# Fitting a minibinder to a DUF2624 protein

The surface covered by this binder is mostly helical, with hydrophobic side chains alongside several charged ones. It belongs to the target, a DUF2624 domain-containing protein from Salipaludibacillus. All structures and binding outcomes here are computer predictions, not measurements.

Target sequence: MFTTVGGNTLNPFIKDVVNQKIKNLTAKELIRMGRQEGISLTVKEANQILSILHAQPFDISNKNQVNNIKAQLKQKYPQLYQQGILLLKPYEHYLE

Starting binder, 80 residues: SEEELQAKIERRARALARRLRAALRERGVELSDEELEQYVRFFRFLYRVLYDAAAENPGYTDEAIERDMSEVLEGIVRAN

The binder's second helix lies against target residues including V17, M33 and Y91, and forms salt bridges with the target's K21 and E37. The following loop and third helix reach target N11, F13 and I14. Each candidate is made from, and compared with, the best design so far: the incumbent.

## 1. R41K, F45I and D52Y

Can you say whether R41K, F45I and D52Y together raise predicted binding? They don't; they lower it.

In the incumbent's second helix, R41 grazes the target, F45 rests on target M33, and D52 forms a salt bridge with target K21. The candidate cannot be placed reliably. Losing the ring or the charge pair could explain this, but the effects cannot be separated.

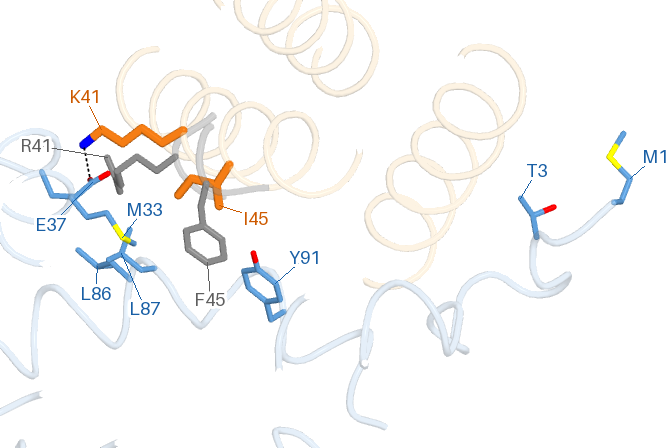
F45I and R41K (old side chains grey, new orange) appear with target residues in blue, including M33, E37 and L87. In every panel, a dashed line is a polar contact in that particular model; the description keeps to bonds found in a majority of the models.

## 2. F42K

How does F42K affect the computed thermodynamic favourability of binding? It goes down.

F42, in the second helix, packs against target Y91; with lysine, no dependable binding arrangement emerges. A flexible, charged side chain is probably a poor partner for that aromatic surface.

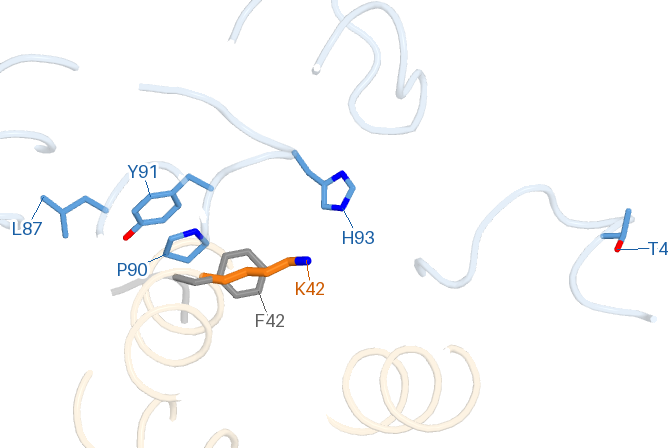
F42K is shown with target L87, P90 and Y91.

## 3. Y60F

Is Y60F predicted to favour binding or disfavour it? It disfavours it.

The binder's loop residue Y60 lies against target F13, whereas the candidate's placement is uncertain. Phenylalanine keeps the ring, so the hydroxyl seems to matter, although the contacts do not show why.

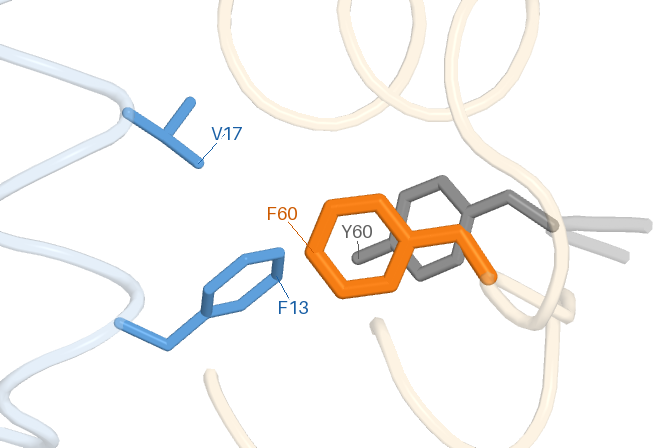
Y60F is shown with target F13 and V17.

## 4. V49L, Y60W and A79Q

In your opinion, do V49L, Y60W and A79Q push predicted affinity up or down? Down.

V49, in the second helix, nestles among target V17, V18 and K21. Y60 meets target F13, and A79, in the third helix, brushes target H93. All three side chains grow, so crowding is plausible, but there is no trustworthy complex to check.

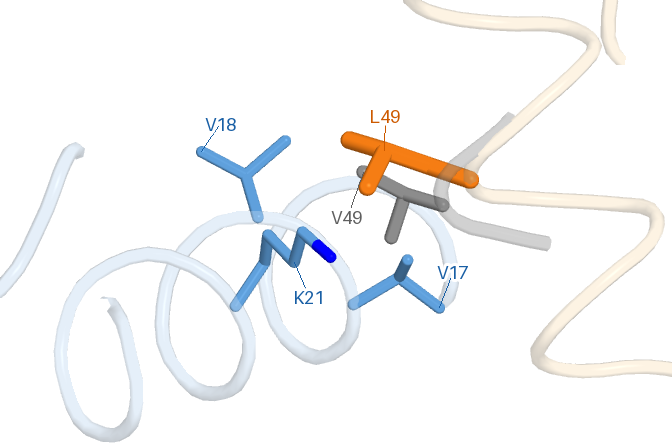
V49L is shown with target V17, V18 and K21.

## 5. F42I

Would you say F42I raises modelled binding? It doesn't; it lowers it.

Isoleucine is hydrophobic, but replaces the flat ring against target Y91 with a shorter, branched group, and the candidate finds no convincing fit. Together with F42K, this suggests that shape matters here as well as hydrophobicity.

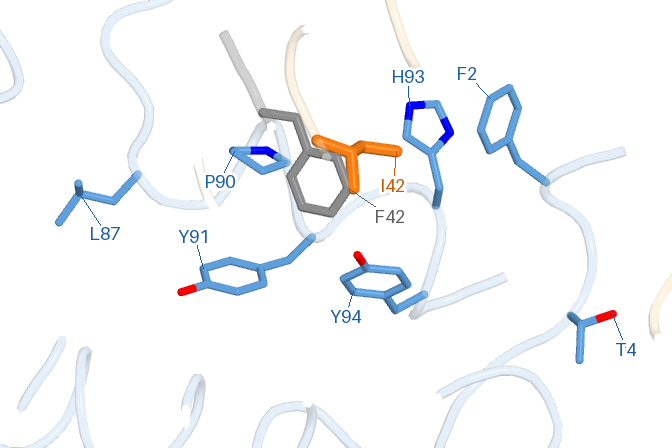
F42I is shown with target P90, Y91 and Y94.

## 6. V40A

What does V40A do to the predicted favourability of binding? It goes up, and this candidate becomes the incumbent.

Neither valine nor alanine at this second-helix position touches the target consistently. However, the binder shifts, and its V72 gains packing against target Y94. The benefit is probably indirect, with the smaller side chain letting the helices settle differently.

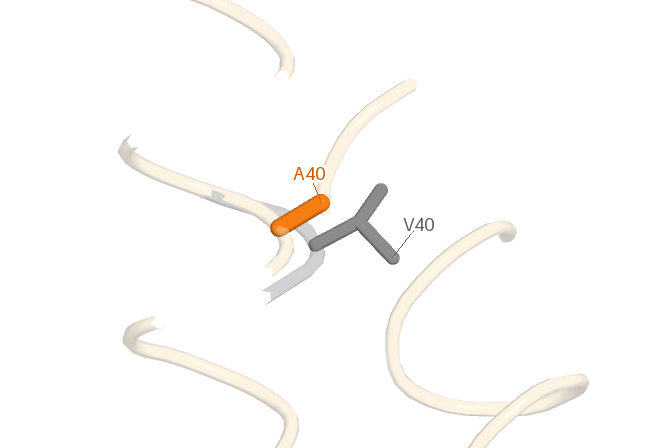
V40A is shown with no target residue near enough to draw.

## 7. Y60F

With V40A in place, does Y60F favour or disfavour computed binding? It disfavours it.

Tyrosine still rests on target F13, and removing its hydroxyl again leaves the complex poorly defined. The preference holds in both backgrounds.

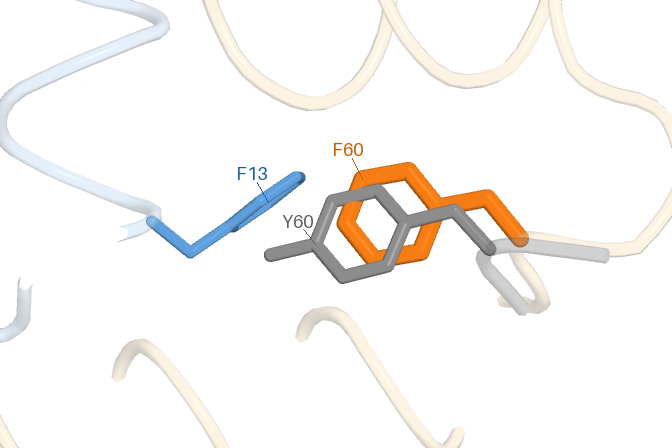
Y60F is shown with target F13.

## 8. Q38H

Which way do you think Q38H pushes predicted affinity? Neither way, it seems, so glutamine stays.

Q38, in the second helix, packs against target L86, K89 and P90. Histidine only skims target G84, K89 and P90, while binder D68 gains a hydrogen bond to target N11. The loss and gain may cancel.

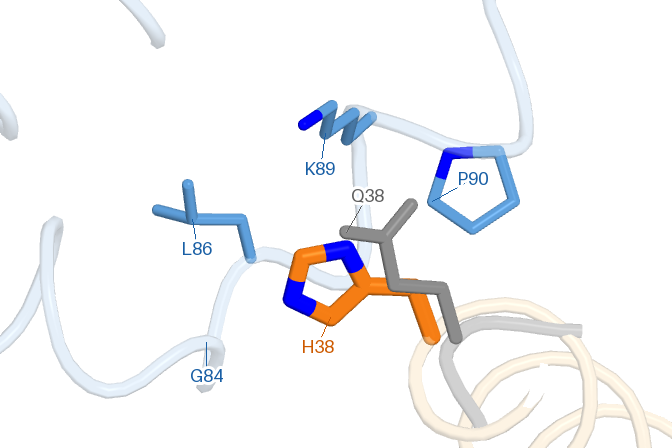
Q38H is shown with target G84, L86, K89 and P90.

## 9. G75Y

Can you say whether G75Y raises predicted binding? It doesn't; it lowers it.

G75, in the third helix, has no lasting target contact. Tyrosine reaches target N8 and Y94, and binder E71 picks up target V5. These gains leave the decline unexplained: added contact need not mean a better design.

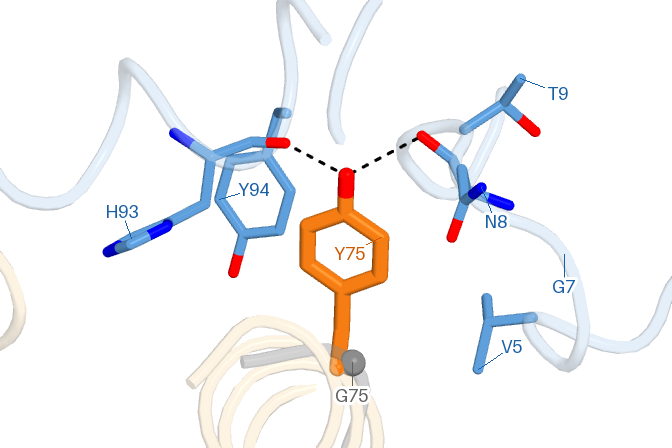
G75Y is shown with target V5, N8 and Y94.

## 10. F42I

How does F42I affect the computed favourability of binding with V40A present? It goes down sharply.

In this incumbent, F42 packs against target P90, Y91 and Y94, while the isoleucine candidate has no reliable placement. Proline and tyrosine rings both pair well with an aromatic face, which may be why neither isoleucine nor lysine substitutes.

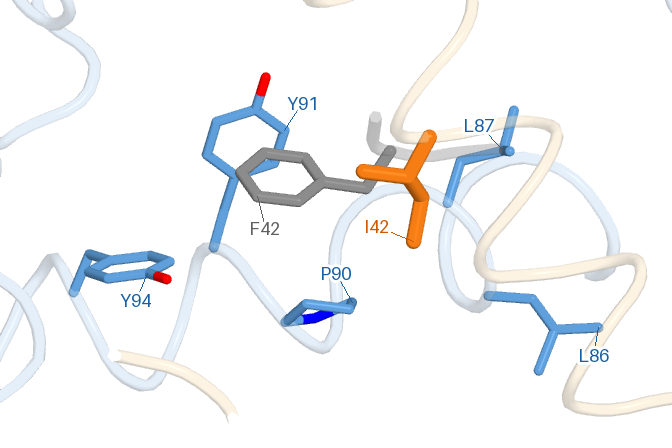
F42I is shown with target L87, P90, Y91 and Y94.

## 11. A53Y

Does A53Y favour modelled binding or disfavour it? It favours it greatly, and joins V40A in the incumbent.

Alanine, in the second helix, scarcely reaches target V17. Tyrosine packs against both F13 and V17 of the target, apparently filling unused space over a hydrophobic patch. Binder F45 also gains target I22, and binder V72 gains target L10.

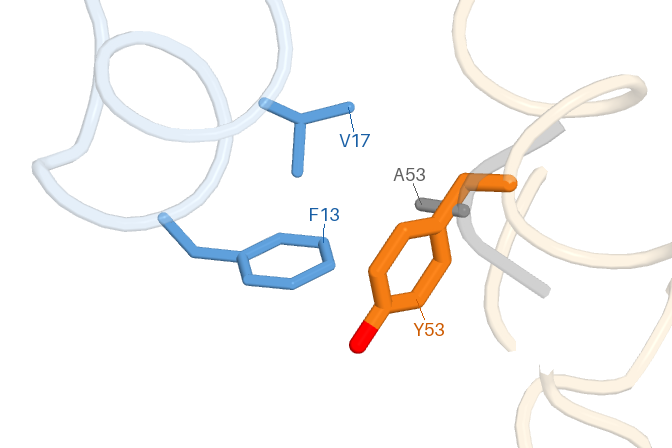
A53Y is shown with target F13 and V17.

## 12. E2N, R41L and A79L

In your view, do E2N, R41L and A79L move predicted affinity up or down? Down.

E2, in the first helix, makes a salt bridge to target R32 and a hydrogen bond to target Q36; asparagine merely brushes Q36. R41 pairs with target E37 and bonds to the backbone of target Q83, neither of which leucine can do. Position 79 trades target Y94 for T4 and T9.

The binder shifts, its R48 pairing with target E37 and its I76 leaving target Y94 for V5. The lost polar contacts may outweigh the gains, but no single change can be blamed.

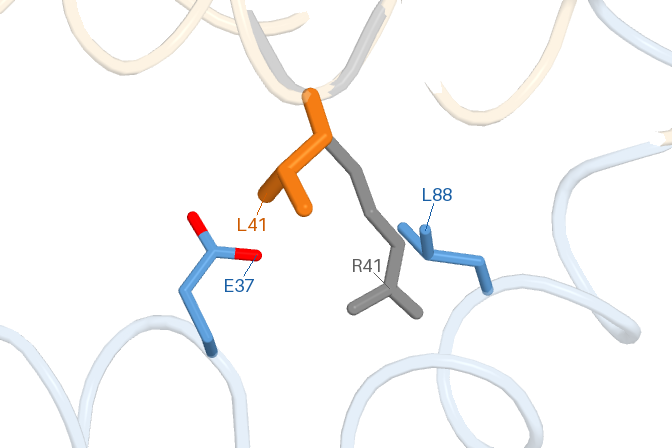
R41L is shown with target E37 and L88, with the old binder overlaid on the new pose.

## 13. I76L

Would you say I76L raises computed binding? It doesn't; binding is flat, and the incumbent stands.

In the third helix, isoleucine packs against target Y94. Leucine adds target H93, but binder F45 loses target I22. These similar side chains seem to make an even trade.

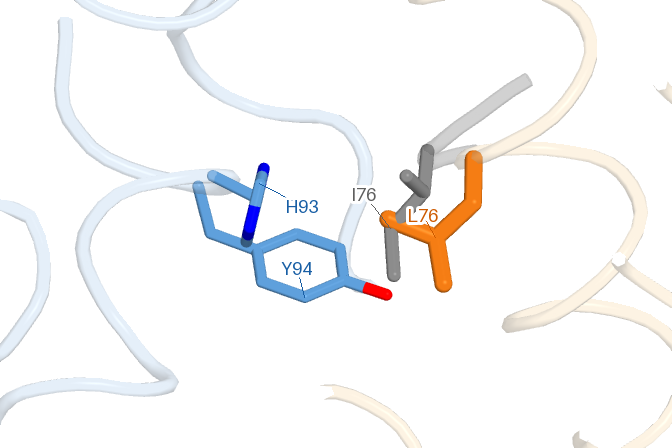
I76L is shown with target H93 and Y94.

## 14. R41E, L46K and D52P

How do R41E, L46K and D52P affect the predicted thermodynamic favourability of binding? It falls steeply.

No credible complex emerges, and each of these second-helix changes could contribute. R41E turns attraction to target E37 into likely repulsion. L46K puts a charge where leucine grazes the target's hydrophobic I14 and V18. D52P removes the salt bridge to target K21 and may distort the helix.

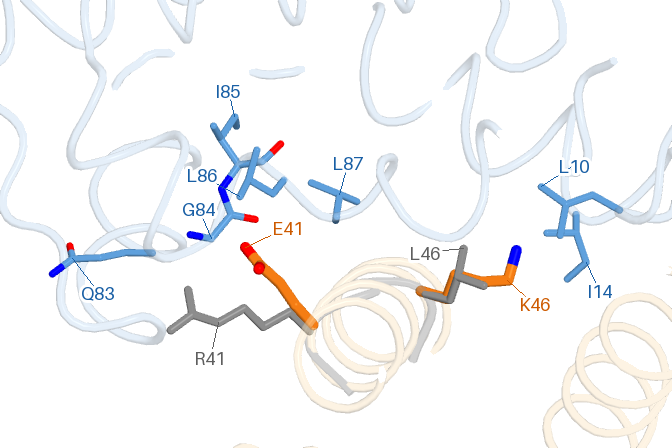
R41E and L46K are overlaid on the earlier design's pose, with target L10, I14, Q83 and G84.

## 15. D68L

Does D68L favour or disfavour predicted binding? Neither, it seems, so the incumbent is unchanged.

Aspartate, in the third helix, lightly touches target N11, F13 and I14. Leucine packs against the latter two. That looks chemically suitable, and the contacts do not explain the lack of benefit.

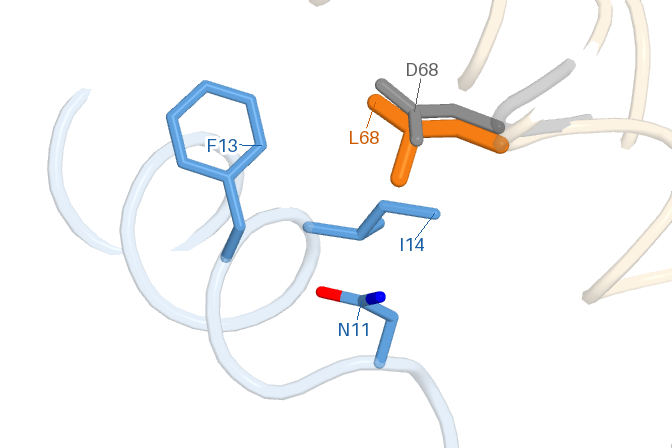
D68L is shown with target N11, F13 and I14.

## 16. Q38P, D68L and I76L

Which way do you expect Q38P, D68L and I76L together to push modelled affinity? Up, and all three are kept.

Q38 packs against target K89 and P90, whereas proline meets target L86 and P90. L68 firms up contact with target F13 and I14, and L76 adds target H93 to Y94. Binder F45 and V72 lose target I22 and L10, respectively.

Each leucine alone makes little difference, which hints that proline's nonpolar ring helps. Yet Q38P is never tried alone, so the gain may need the combination.

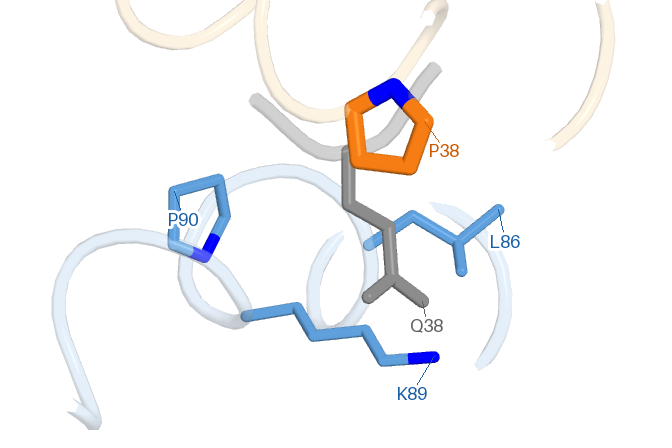
Q38P is shown with target L86, K89 and P90.

## What this target wants

The best design carries Q38P, V40A, A53Y, D68L and I76L. It is predicted to bind far better than the start, with a confidently modelled interface.

Final sequence: SEEELQAKIERRARALARRLRAALRERGVELSDEELEPYARFFRFLYRVLYDYAAENPGYTDEAIERLMSEVLEGLVRAN

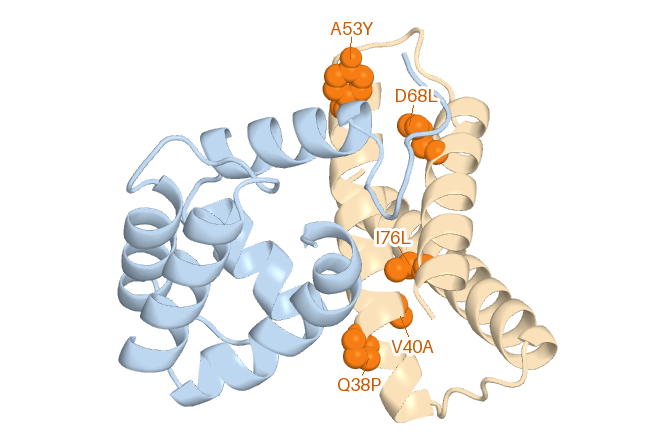
The final complex shows the target in pale blue, the binder in pale orange and the changed side chains as orange spheres.

The predictions favour aromatic side chains on two hydrophobic patches: binder F42 against target P90 and Y91, and binder Y53 and Y60 around target F13. Binder F45 and V49 add packing, while E2, R41, R44 and D52 complement the target's charged R32, E37 and K21, though none of these is tested alone. Alanine is preferred to valine at binder position 40, and proline at 38 is favoured in combination with leucines at 68 and 76.

The predictions argue against lysine or isoleucine at binder position 42, phenylalanine at 60 and tyrosine at 75. They also disfavour the combinations that disturb the binder's salt bridges.